A loop proline sat at the centre of the chosen site on dihydrofolate reductase, with the first helix of a 63-residue minibinder lying across it. All structures and effects here were computed rather than measured, with each effect judged by comparing predicted interfaces.

Target sequence: MNLIVNADKNWGIGKNNELLVHIPNDMKMFRQMTTGKVVVMGRKTLESFPNGMPLPKRTNIVLTHDKDYDAKGAIVVGSKEELLDELEEYKDEDIFIIGGESIYRMMLPYCDTAYVTRTDFAYDADTYFPDLDEMPEWKLVKESEEETYFDIEYQFLVYQK

Starting binder: QKFSPKLLYQLLMLFMFYGEAFTEEELTEEFDKLAKKFGVDKSSVEFFFEKLDDEDFFYFFFR

Predicted structure:
């Protein structure tokens, strides 16, 4: 299965439950890649969406220990085991882990592909994605040309095991 | 006054992910909720959405 992550120079992904930077072309790429597919997230990631609503036109799966959580139509699973059971209903290539930090770390062992939007700047972050460049099993297999959004330089990267 | 970065992100998400999936009434309701949550005028939020369809405005807005 896949991960999608927006990370800074130090693999920082967030501060106070918010992304470090919002890049319109990254949001467009995320939409294009996940439409008609399956997105897996923690409760805080769902709550970061407008009015806590699941993303339309895709299957939303939310991992939370709160049995009575109103996910507004998203599929709720209460444990890693329940999540893995639910994911058996879908093709591996159609599954995308979209965060946050705890969900990325929990699911990384089950993933073979990571789509990383990498910003060439180090923000003040309180959450991080594992440093794939320090993990020998993960290899950078594709990188885009460098792009700019105002004074922010970034690339789209693909890592594979 | 200008929208906060968080409000701008929420409005862009509504446009990009929800705009084609929701009825006009559903989308208007979500606009109202965001406007109230962030303490901004509803008409300012509506004006922002009307301009996002314009490709040139999109680049201007995110400069």

That proline, target P50, was surrounded by binder Q10, M13, L14 and Y18. The binder's second helix met target N51 and M53, and its C-terminal end reached target P24 and Y149. Each mutant was made from the parent sequence, meaning the best binder so far.

P5R/R63N was predicted to improve binding and became the parent sequence. In helix 1, P5 had only grazed target H22, whereas R5 formed a salt bridge with target E18. At the C-terminus, N63 traded a faint contact with target F150 for a hydrogen bond to the target H22 backbone and packing against I152. Either new polar link could have contributed.

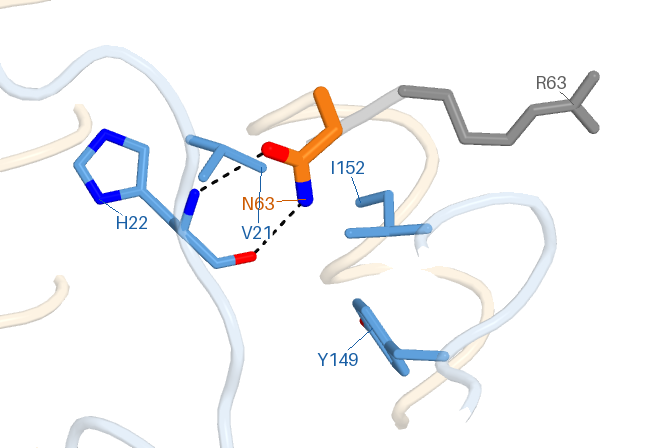
R63N, with the old binder laid onto the new pose, showing the old side chain in gray, the new in orange and target V21, H22, Y149 and I152 in blue. The close-ups each come from a single predicted structure, whose polar contacts are dashed; some don't hold up in repeat predictions, and the text doesn't count them.

L12V/E20D/F60Y left predicted affinity about the same and was not kept. The smaller V12 lost target H22 and scarcely reached M27, while D20 gained a salt bridge with target K57 and Y60 made no lasting contact. Binder R5 also lost its salt bridge, so gains and losses may have cancelled.

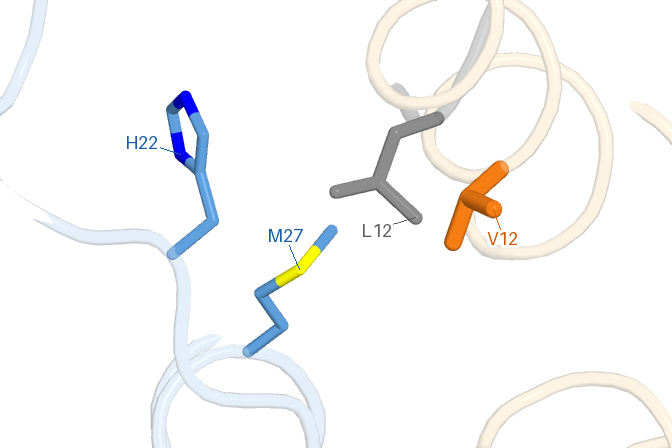
L12V beside target H22 and M27.

Y18L/F62L was predicted to impair binding severely, and the mutant could not be placed reliably. Y18 had nestled among target P50, M53, P54, L55 and P56, hydrogen bonding to the backbone of M53 and P54. Leucine lacks both the ring and the hydroxyl, a plausible cause, although F62 and its contact with target H22 were altered too.

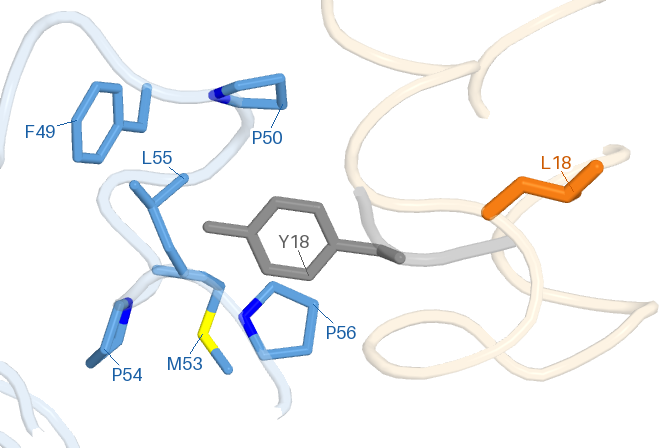
Y18L with target P50 and M53 through P56.

With L12I/L14I/F17Y/E55R, predicted affinity decreased. I14 still met target P50, and Y17 kept the phenylalanine's neighbours while adding a hydrogen bond to the target M27 backbone. However, I12 lost target H22, position 55 lost its backbone hydrogen bond to target Y149, and the R5 salt bridge disappeared. No single mutation could be blamed.

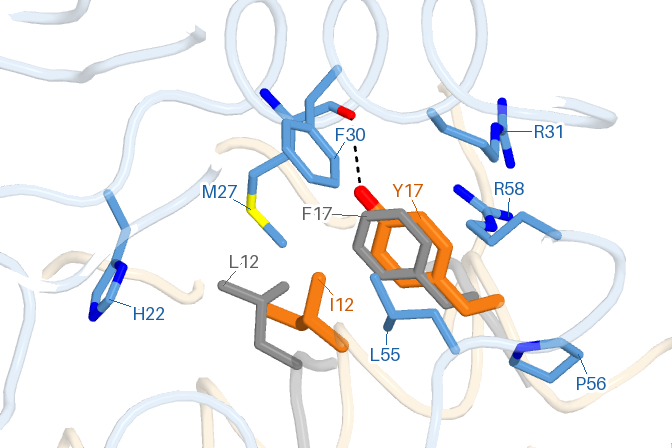
F17Y and L12I among target H22, M27, F30, R31, L55 and R58.

Q10N/F61I made little difference to predicted affinity, so the parent sequence stayed. The shorter N10 retained target P50 and the hydrogen bond to the S48 backbone but let go of F49. Position 61, in helix 4, had no steady partner with either side chain.

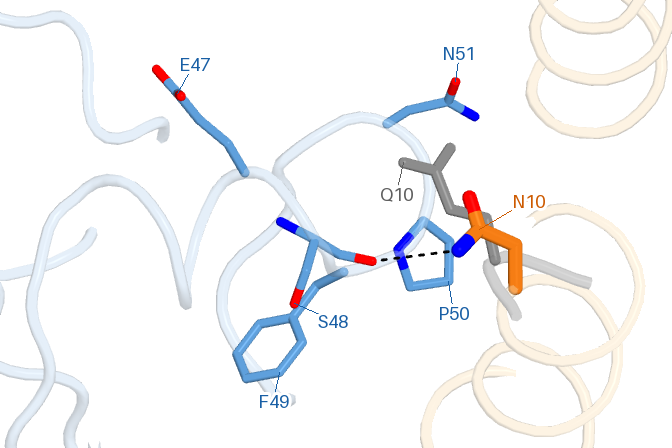
Q10N beside target S48, F49 and P50.

E30D was predicted to diminish binding sharply, leaving no dependable binding geometry. From helix 2, E30 had hydrogen bonded to target N51 and rested against M53. Aspartate keeps the charge but is one methylene shorter, which suggested that reach mattered here.

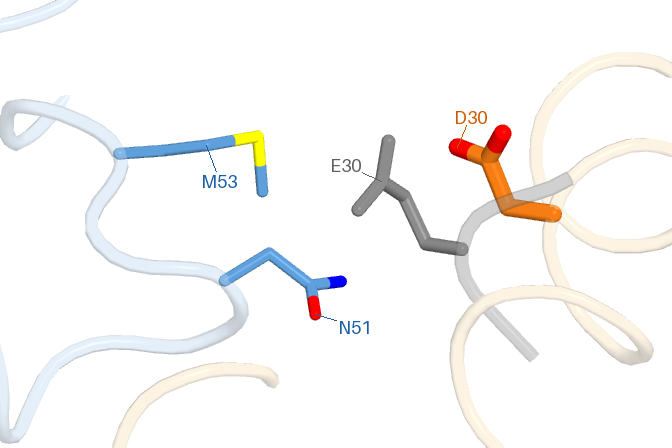
E30D overlaid on the parent pose, with target N51 and M53.

For Q10N/L27I/T28N, predicted affinity decreased greatly and no convincing complex emerged. Neither L27 nor T28 had steadily touched the target, and Q10N had been tolerated earlier. The helix 2 mutations may have disturbed the binder's own fold, but the contacts did not explain the result.

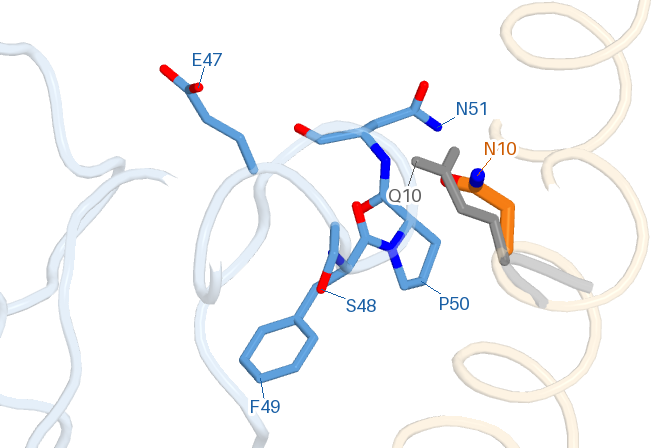
Q10N overlaid on the parent pose, with target E47 through N51.

R5M/E20Q/E30S/L34A was predicted to impair binding heavily, and its placement was uncertain. The mutations removed the charge that paired with target E18, neutralised a residue near target K57, and shortened the side chains at positions 30 and 34 that had met target N51. The loss at position 30 fitted the E30D result, although the others could also have contributed.

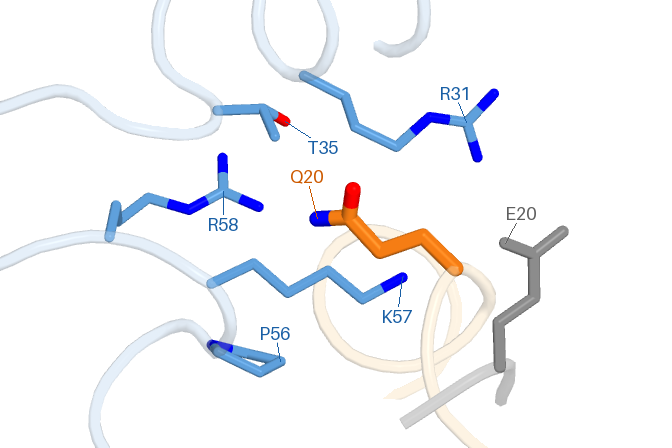
E20Q overlaid on the parent pose, near target R31, K57 and R58.

Q10N alone was predicted to boost binding and was carried forward. Q10 had lain against target S48, F49 and P50, hydrogen bonding to the S48 and F49 backbone, whereas N10 retained only P50 in this model. The contacts did not explain the gain, which had not appeared when F61I accompanied this mutation.

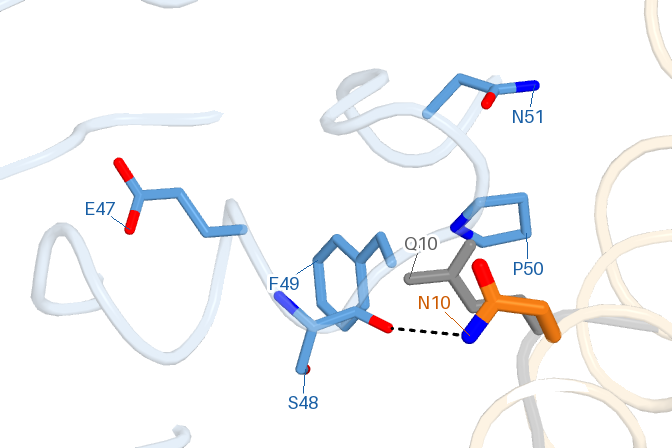
Q10N against target residues E47 through N51.

F3L/G19S was predicted to diminish binding. Neither position engaged the target steadily before or after. Elsewhere, binder L12 lost target H22 and binder E55 gained packing against target Y149, so any effect was probably indirect.

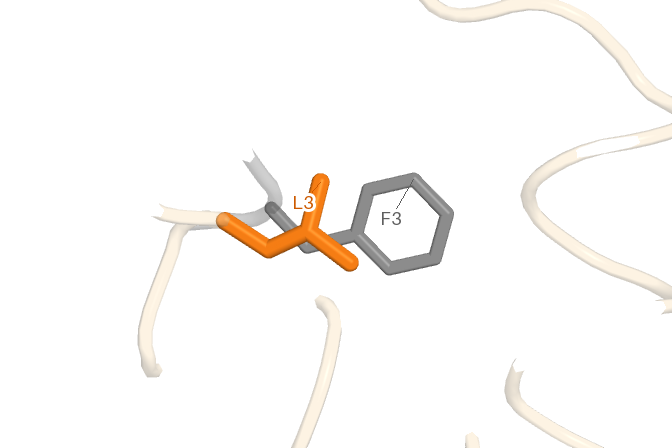
F3L, with no target residue close enough to be drawn.

Predicted affinity decreased steeply for R5K/E30D/K33R/Y59Q, which had no trustworthy docked position. Positions 5 and 33, previously against target E18 and N51 respectively, stayed positive. Y59Q removed a helix 4 ring that had covered target Y149, F150 and I152 and hydrogen bonded to D151. Since E30D alone had produced a large drop, the cost of losing that ring remained unknown.

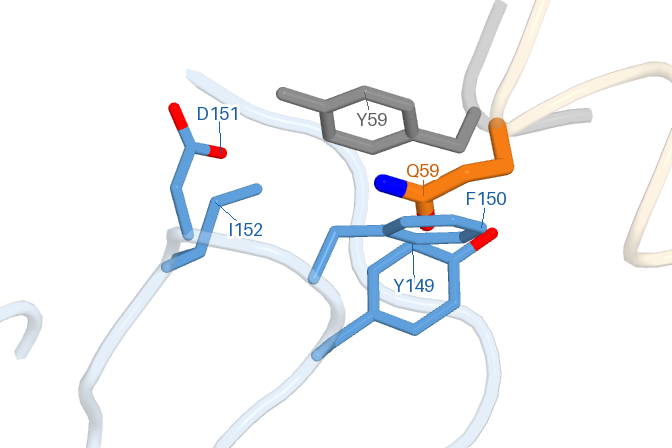
Y59Q overlaid on the parent pose, with target Y149 through I152.

Y18R/F22W was predicted to impair binding severely, and no reliable complex was obtained. Arginine put a flexible, charged chain where tyrosine had fitted the largely nonpolar target loop from P50 to P56, and tryptophan added bulk where F22 had met target M53. As with Y18L, a second mutation prevented a clean attribution.

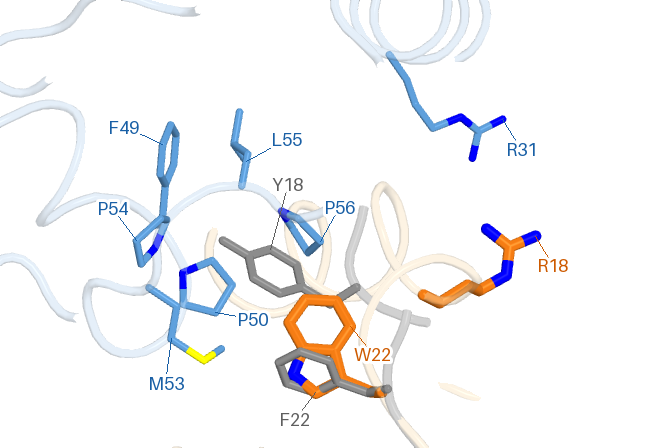
Y18R and F22W overlaid on the parent pose, with target P50 and M53 through P56.

With Q1M/L12V/E20D, predicted affinity decreased. D20 again paired with target K57, but V12 kept M27 while losing H22 on the target, and binder Y59 slipped off target I152. Position 1 stayed out of the interface. The added salt bridge was apparently not enough to offset the other changes.

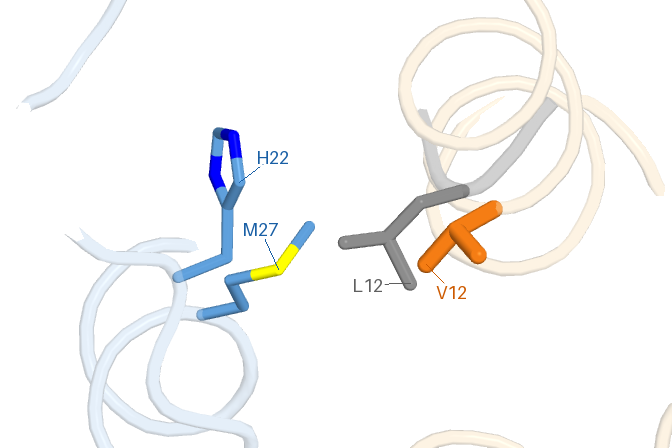
L12V with target H22 and M27.

G19S/E20D/F31L/F60Y was predicted to improve binding and became the parent sequence. D20 turned a marginal contact with target K57 into a salt bridge, while S19, L31 and Y60 had no persistent target partners. Binder E30 gained a backbone hydrogen bond to target N51, perhaps because neighbouring L31 let helix 2 settle differently. Both new links had also appeared in the neutral L12V/E20D/F60Y mutant, however, so the source of the gain was unresolved.

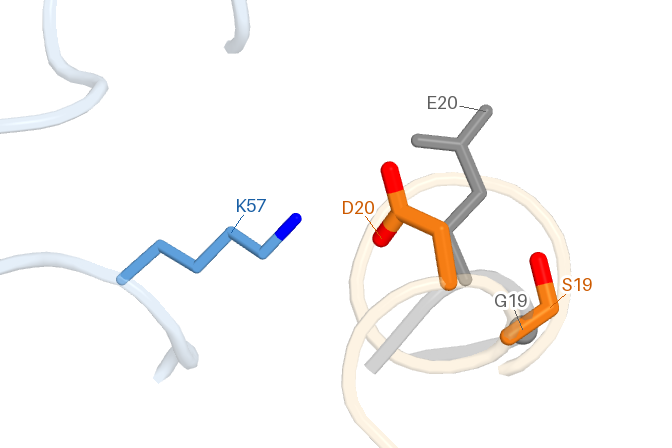
E20D and G19S with target K57.

F17A/A21P/L34I/F58T was predicted to diminish binding drastically, with no well-defined placement. Alanine removed the ring seated among target F30, R31, L55 and R58, and threonine removed the one against target P24. Proline may have distorted the end of helix 1 beside target P56, while isoleucine changed the shape facing target P50 and N51. Any of these could have been costly.

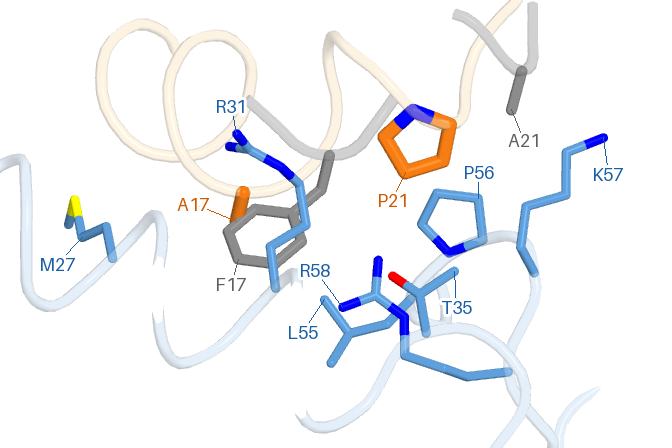
F17A and A21P overlaid on the parent pose, near target R31, L55, P56 and R58.

For L8K/L12V/T23S, predicted affinity increased, and all three mutations were kept. V12 held target M27 as L12 had, and K8 and S23 made no steady contact. Elsewhere, binder R5 gained hydrogen bonds to the backbone of target L19 and L20, and binder F62 reached target M27. L12 no longer met target H22 in this parent sequence, so valine may have had less to lose than in earlier mutants.

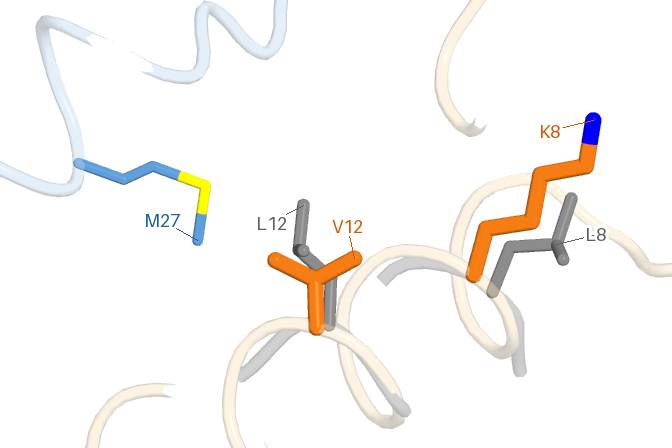
L12V and L8K with target M27.

L14A/M16A/F58M was predicted to impair binding greatly. The alanines still touched target P50 and M27 respectively, but position 16 lost target K28, and M58 left target P24 and K28 for H22. Binder Y9 moved from target H22 and M27 to E18, and binder K6 gained polar links to target N16 and E18. Losing nonpolar bulk seemed to have shifted the binder, at a cost the new contacts did not repay.

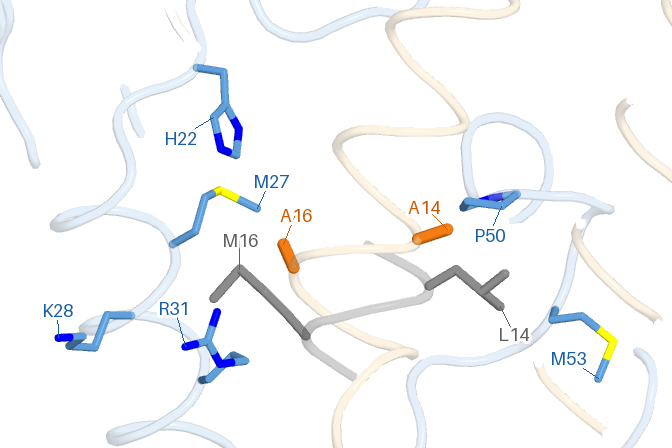
M16A and L14A among target M27, K28, R31 and P50.

The best design was therefore the L8K/L12V/T23S mutant, which carried P5R/L8K/Q10N/L12V/G19S/E20D/T23S/F31L/F60Y/R63N relative to the start. Its predicted affinity was far higher, and its interface was modelled with confidence.

Final binder: QKFSRKLKYNLVMLFMFYSDAFSEEELTEELDKLAKKFGVDKSSVEFFFEKLDDEDFFYYFFN

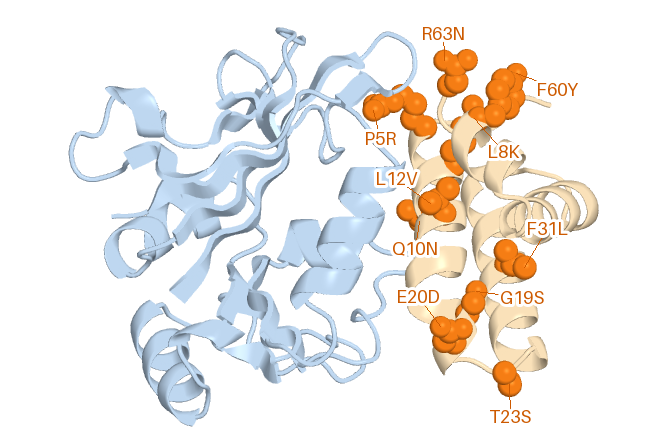
The whole final complex, with the target in pale blue, the binder in pale orange and side chains that differ from the start as orange spheres.

The predictions favored a binder whose first helix presented large nonpolar side chains: Y18 against the target loop from P50 to P56, with a hydroxyl to bond its backbone, F17 among target F30, R31, L55 and R58, and M13, L14 and M16 spanning target M27 to P50. Binder F22 and a full-length glutamate at position 30 covered target M53, with E30 also bonding to N51. Aromatic residues at binder positions 58, 59, 60 and 62 extended the interface over target H22, P24, Y149 and F150.

Around that core, the favored design had arginine at position 5 facing target E18, asparagine at 10 beside target P50, and a modest aliphatic residue at 12 on target M27. The D20 salt bridge was not a steady feature of the final model and looked secondary. The predictions argued most directly against shortening E30. They also disfavored mutants that replaced Y18 or F17 or trimmed L14 and M16, although that evidence came only from combined mutations.